Biochemist: A histidine sits on a strand of this target, a DUF5666 domain-containing protein from Nitrospirota, with residues from two loops of a nanobody gathered around it.

The target sequence, possibly one domain of the protein, is MVSRLLLLTCFLISTTASAQDGGRHVLGTVTAIDEKHIEVRTPKGAAVSVKLTKQARFKDKDNPRSTEPPAVGDRVIIEATKENKILIAREVHYSSAAKKALLAAP

The starting nanobody is QVQLQESGGGLVQAGGSLTLSCAVSGLTFSIIANGWFRQAPGKEREFVAAIFTFLGPTYYTDSVKGRFTISRDNAKNTVFLQMNSLKPEDTAVYYCAARTNFDVFNPYNENEYNYWGQGTQVTVSS

The predicted pose of the binder on its target:
């Protein structure tokens, strides 16, 4: 009886709040993405890697109800927090209607 | 070079509404984000709201969420702050700010904005 009650209480955990104290934002074009990381090339030419967790949210401006991640070549704004010198994504904003062809140009 | 000029400040009763405008001129193409900050008498300047020019994501300090709305008219190069349900604690000088070019940027940190307006006074009477 007690153990079953404890399992039910574990489901109260997901509150998302805007990070007021340490939000870092990365603007760039996606060069690689998988379940654990998104890499972007910034306008200054830097490569920036941002960790993805299950808490990361994907926001497609053209499909607001979609949860799909961006593809390689998409321009993004990544809202991240910095923990132990690692950037961790909270939200990734992109537009799926924008053409990806721009990534192919050197 | 970017120039910012705020307008729309004034005296308003508690519960009222006010719209601030920030006219942006100069090399406006280089602007990546705009922000609003405020400074009450005897207090440090604090973040209010920010908007990115690409895709338009917005951010707010907790005390103004649901009451204030930042927006940008790209055709007019104008940033707005719609302030509803105003409270006496919203009394401050409000500053418009802009950021150009970044790799990594914290929109909550005033020191990361490189262009500023001169401010407009908002006074909320009780």
């Amino acid at each position: 009886m007690v153990s079953r009650l404890l399992l039910l209480t574990c489901f109260l955990i997901s509150t998302t709040a805007s990070a007021q104290d340490g939000g870092r934002h990365v603007l760039g074009t996606v060069t690689a993405i998988d379940e654990k990381h998104i890499e972007v090339r910034t306008p200054k030419g830097a490569a920036v890697s941002v960790k993805l967790t299950k808490q990361a949210r994907f926001k497609d401006k053209d499909n607001p109800r979609s949860t799909e991640p961006p593809a390689v070549g998409d321009r993004v704004i990544i809202e991240a927090t910095k923990e132990n010198k690692i950037l961790i994504a909270r939200e990734v904003h992109y537009s799926s209607a924008a053409k990806k062809a721009l990534l192919a140009a050197p | 070079q970017v120039q910012l000029q705020e307008s729309g400040g004034g005296l308003v009763q508690a519960g009222g509404s006010l719209t601030l405008s920030c006219a942006v001129s100069g090399l406006t193409f280089s602007i990546i984000a705009n922000g609003w900050f405020r400074q009450a008498p005897g207090k440090e300047r604090e973040f209010v709201a920010a908007i990115f020019t690409f895709l338009g994501p917005t951010y707010y300090t907790d005390s103004v969420k649901g009451r204030f709305t930042i927006s940008r008219d790209n055709a007019k190069n104008t940033v707005f702050l719609q302030m509803n349900s105003l409270k006496p604690e919203d009394t401050a000088v409000y500053y418009c700010a802009a950021r150009t070019n970044f790799d990594v940027f914290n929109p909550y940190n005033e020191n990361e904005y490189n262009y500023w307006g001169q401010g407009t006074q908002v006074t909320v009477s009780s």

With both chains numbered sequentially, rather than by an antibody scheme, how do they meet?

Structural biologist: The structures and the effect of every substitution are computed, not measured. The histidine is the target's H25. The nanobody's F52, Y59 and P107 lie against it, and F105 pairs with its backbone. CDR2 also covers the target's I77 and H93, while CDR3 runs past R24 and L27.

Biochemist: What does V104T do in CDR3?

Structural biologist: It is predicted to stabilize the complex. Valine rests against the target's R24, whereas threonine hydrogen-bonds to it, through backbone as well as side chain. The two are similar in shape, so the added hydroxyl probably suits this polar neighbor. The binder's F102 loses contact with the target's V26, but this mutant becomes the working design.

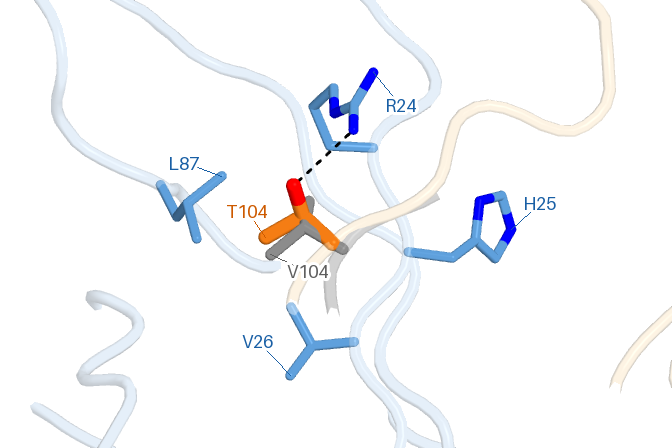
V104T near the target's R24, H25, V26 and L87, with the old side chain gray, the new one orange and target residues blue. Dashes in these pictures mark polar contacts in a single prediction; the discussion ignores those that don't recur across predictions.

Biochemist: And F54W, in CDR2?

Structural biologist: That mutant is predicted to bind more weakly, so F54 stays. Both rings touch the target's L27, R75, V76 and I77, and the binder's L55 even gains contact with I77. The contacts don't explain the loss, though the larger indole may fit less comfortably.

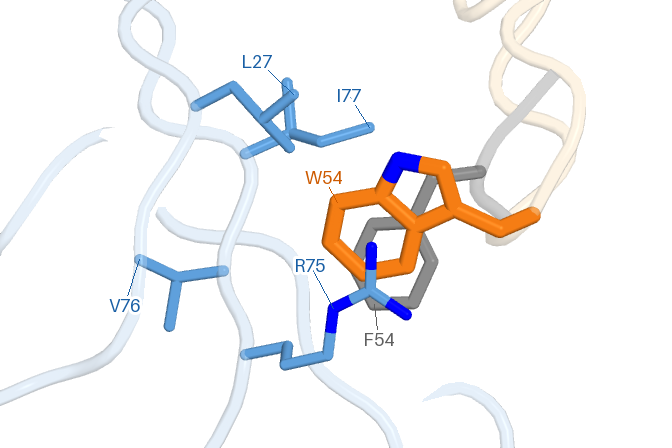
F54W with the target's L27, R75, V76 and I77.

Biochemist: How does F52P fare in the same loop?

Structural biologist: It is a far poorer predicted binder and is dropped. Phenylalanine spans the target's H25 and I77; with proline, the nanobody cannot be placed reliably. Losing the ring probably matters, and proline may also distort the backbone.

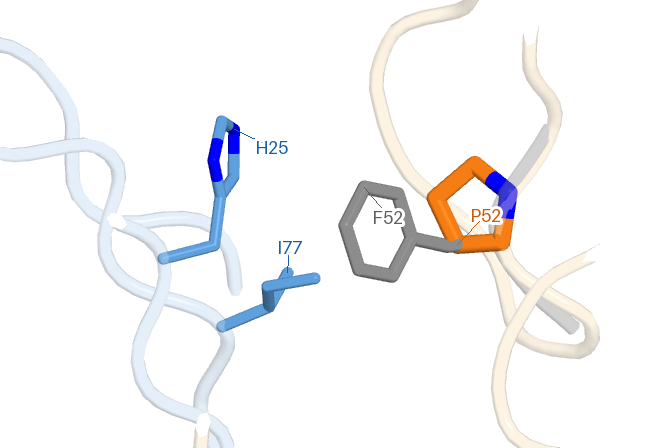
F52P, laid onto the earlier design's pose, with the target's H25 and I77.

Biochemist: What about L55R, also in CDR2?

Structural biologist: It is predicted to destabilize the complex severely, so leucine stays. L55 lies against the target's K61, H93 and Y94, with a backbone hydrogen bond to K61. Arginine yields no dependable arrangement, perhaps because it brings a positive charge beside that lysine.

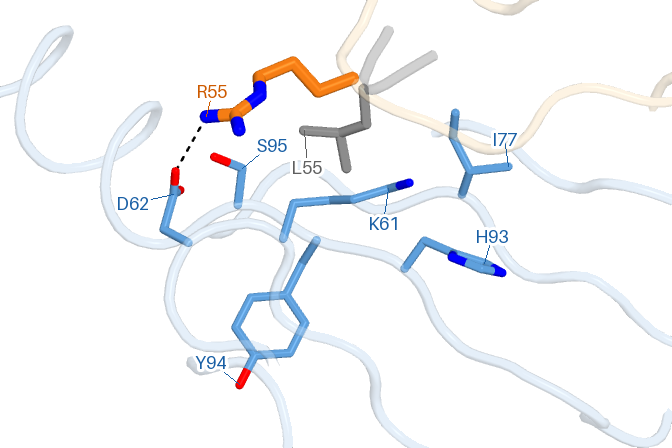
L55R with the target's K61, D62, I77, H93, Y94 and S95.

Biochemist: Suppose I32L in CDR1 comes together with Y108L in CDR3?

Structural biologist: The double mutant is predicted to bind more tightly and becomes the working design. Position 32 exchanges contact with the target's L27 for a light brush against P43, while position 108 shifts from the target's Q20 to G22. Neither shift obviously explains the gain, and neither substitution can be credited alone.

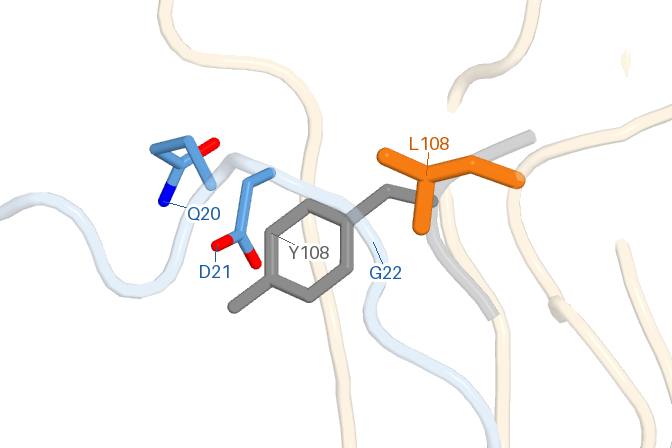
Y108L with the target's Q20, D21 and G22.

Biochemist: What happens with R99N, near the start of CDR3?

Structural biologist: Predicted binding weakens, and R99 is retained. Neither residue touches the target consistently. Elsewhere, the binder's P57 gains contact with the target's I77, but Y59 loses its hydrogen bond and packing with the target's E79. The effect seems indirect, perhaps through the shape of the loop.

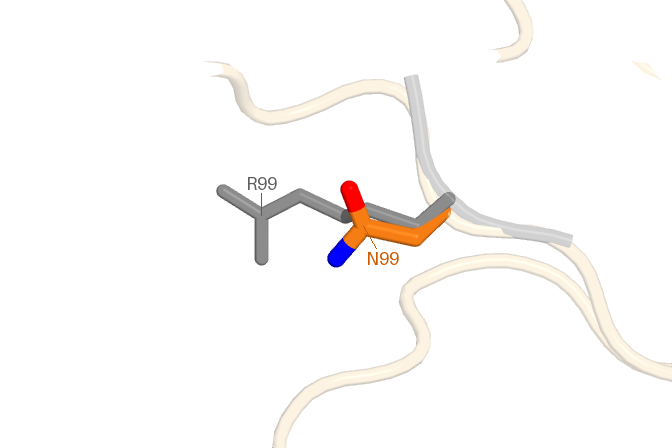
R99N, with no target residue close enough to be drawn.

Biochemist: And P107L, further along CDR3?

Structural biologist: Predicted binding is essentially unchanged, so proline stays. Both side chains lean on the target's H25, suggesting that either nonpolar surface serves. The binder's Y59 parts from the target's E79, and F105 loses its backbone hydrogen bond to H25, without evident cost.

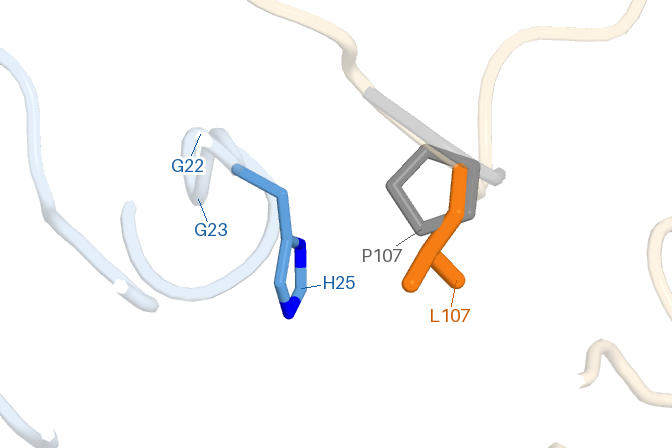
P107L with the target's G22, G23 and H25.

Biochemist: Back in CDR2, what does F52R give?

Structural biologist: A mutant predicted to bind far more weakly, which is set aside. The phenylalanine's contacts with the target's H25 and I77 give way to an uncertain placement. Since both proline and arginine fare badly, I infer that the site favors an aromatic ring, which a flexible, charged chain cannot replace.

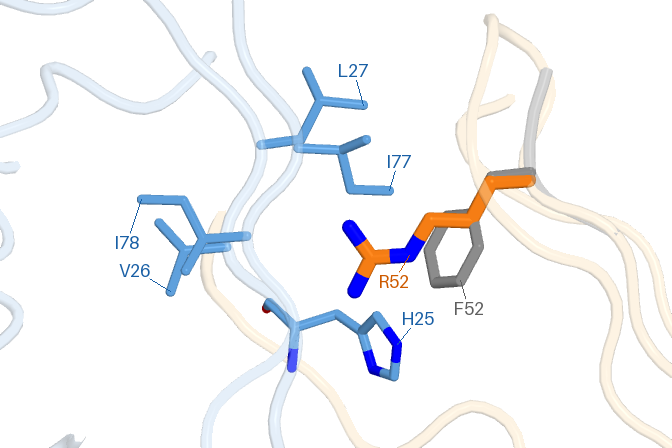
F52R, laid onto the earlier design's pose, with the target's H25, V26, L27, I77 and I78.

Biochemist: What if T104V restores the original valine?

Structural biologist: The reversal is predicted to destabilize the complex, so threonine remains. Valine touches the target's R24 and V26 but gives up the hydrogen bonds to R24, and neighboring F105 loses its backbone bond to the target's H25. Threonine is thus favored in both backgrounds, plausibly for its hydroxyl.

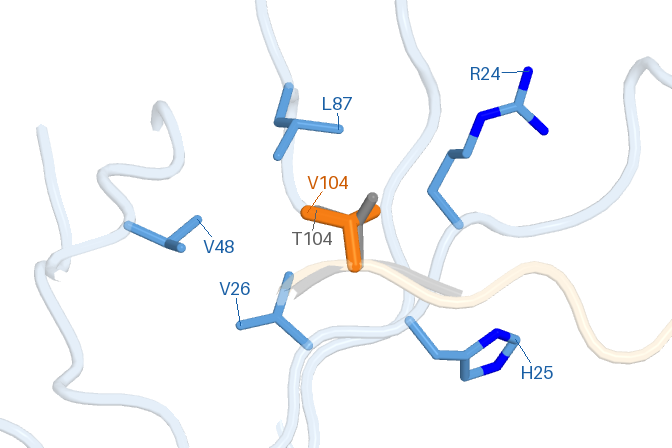
T104V with the target's R24, H25, V26, V48 and L87.

Biochemist: How about F52T combined with T104Q?

Structural biologist: Together they make a much poorer predicted binder, and neither is kept. They remove the ring beside the target's H25 and I77 and the threonine bonded to R24, and no trustworthy complex emerges. Losing the ring could be enough, judging by the other substitutions at 52, so this says little about glutamine at 104.

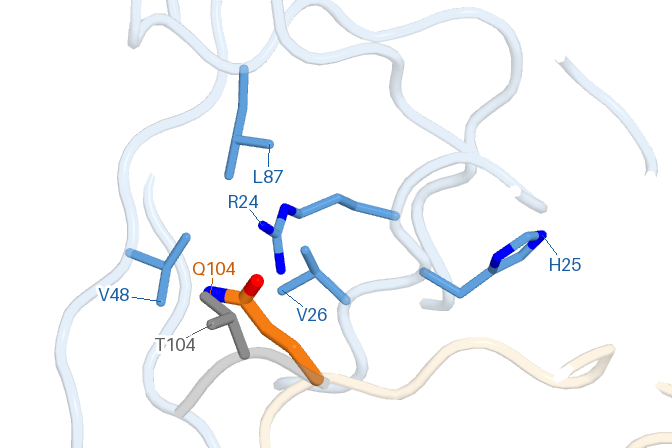
T104Q with the target's R24, H25, V26, V48 and L87.

Biochemist: What is the result for P57L, in CDR2?

Structural biologist: It is a better predicted binder and takes over as the working design. Proline only grazes the target's I77 in the preceding design, while leucine settles against both I77 and H93. Its longer hydrophobic side chain probably covers that surface more fully, although the binder's Y59 loses packing with the target's E79.

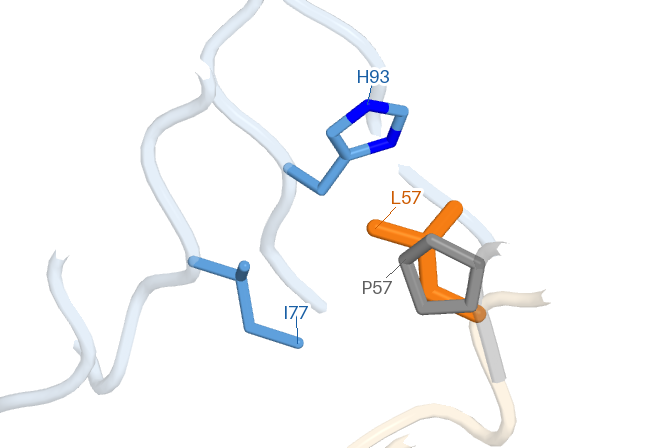
P57L with the target's I77 and H93.

Biochemist: And Y59I, just beyond it?

Structural biologist: Predicted binding stays about level, and tyrosine is retained. Isoleucine keeps the packing against the target's H25 but cannot make the tyrosine's hydrogen bond to it. Nonpolar contact appears sufficient here.

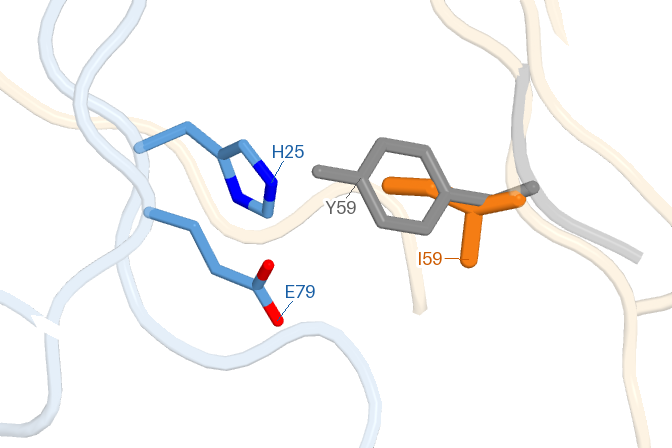
Y59I with the target's H25 and E79.

Biochemist: What does F102V do in CDR3?

Structural biologist: It makes little difference to predicted binding, so F102 stays. Phenylalanine rests on the target's L27, whereas valine just skims L27, P43 and K44. The binder's F52 gains contact with L27, and D103 gains hydrogen bonds to the backbones of L27 and K44. Meanwhile F54 loses L27, and T104 loses its bonds to the target's R24. These gains and losses may cancel.

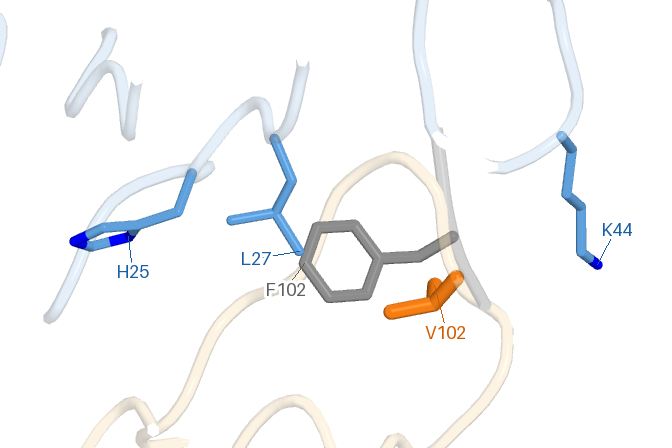
F102V with the target's H25, L27 and K44.

Biochemist: What about P107I, in the same loop?

Structural biologist: The mutant is a comparable predicted binder and is not adopted. Isoleucine touches the target's H25, as proline and leucine do, so the proline ring seems dispensable. The binder's L55 picks up the target's I77, while Y59 loses packing with H25.

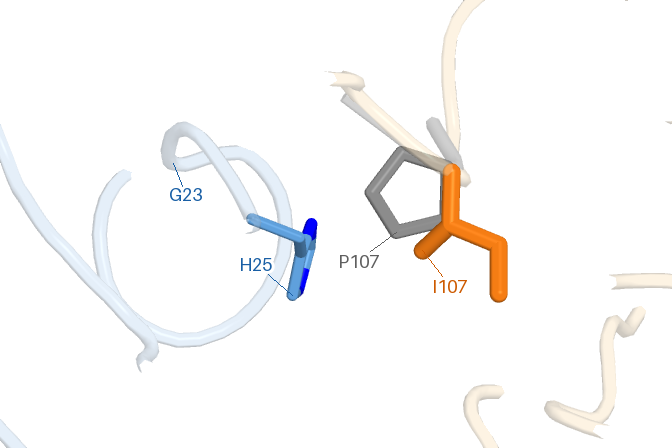
P107I with the target's G23 and H25.

Biochemist: How does F52Y turn out in CDR2?

Structural biologist: It is predicted to bind more tightly and becomes the working design. Tyrosine preserves the ring's contacts with the target's H25 and I77 and adds a hydrogen bond to H25. The binder's Y59 gives up its own bond to that histidine and moves against the target's E79, while L55 gains I77. Keeping the aromatic ring while adding a polar tip probably suits a site that pairs isoleucine with histidine.

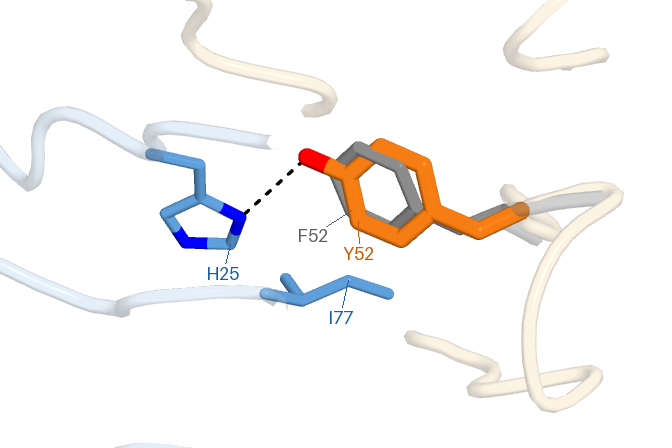
F52Y with the target's H25 and I77.

Biochemist: And L108K, in CDR3?

Structural biologist: Predicted binding hardly moves, so leucine stays. In this background neither side chain has a lasting contact with the target, which may explain why a charge is tolerated. The binder's D103 gains packing with the target's T42, without evident benefit.

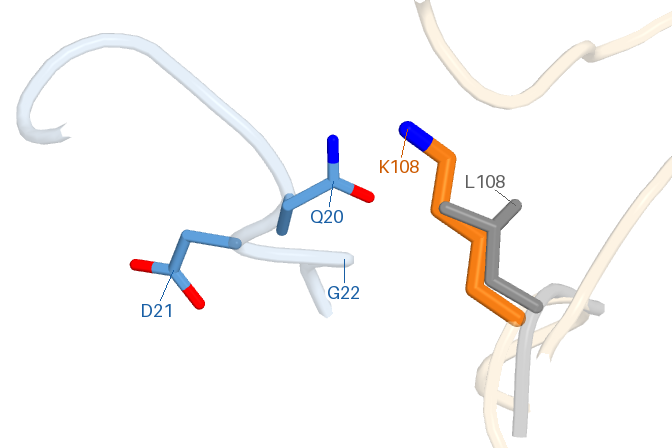
L108K with the target's Q20, D21 and G22.

Biochemist: Which design comes out best overall?

Structural biologist: The one carrying I32L, F52Y, P57L, V104T and Y108L. It is predicted to bind far more tightly than the starting nanobody, and its interface is modelled with confidence.

Its sequence is QVQLQESGGGLVQAGGSLTLSCAVSGLTFSILANGWFRQAPGKEREFVAAIYTFLGLTYYTDSVKGRFTISRDNAKNTVFLQMNSLKPEDTAVYYCAARTNFDTFNPLNENEYNYWGQGTQVTVSS

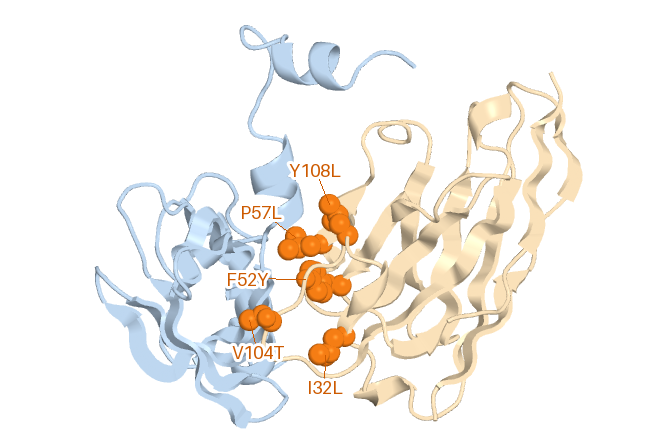
The whole final complex, with the target pale blue, the binder pale orange and side chains that differ from the start as orange spheres.

Biochemist: So what does this target want from a binder?

Structural biologist: The predictions favor a largely hydrophobic CDR2 over the target's H25, I77 and H93. Binder position 52 needs an aromatic ring, preferably tyrosine, which can also hydrogen-bond to H25. Phenylalanine at 54 covers the target's R75 through I77, and leucines at 55 and 57 cover I77 and H93, with L55 also reaching K61.

In CDR3, they favor threonine at 104, hydrogen-bonded to the target's R24. The modelled interface also includes a salt bridge from the binder's E112 to R24, backbone pairing of F105 with H25, and a hydrogen bond from D103 to the target's T42, though none of those binder residues is varied. Positions 59, 102 and 107 accept the nonpolar alternatives tried, and 108 takes leucine or lysine.

Above all, the predictions argue against losing the ring at 52 or placing arginine at 55. They also disfavor tryptophan at 54, valine at 104 and asparagine at 99, even though that position has no steady contact with the target.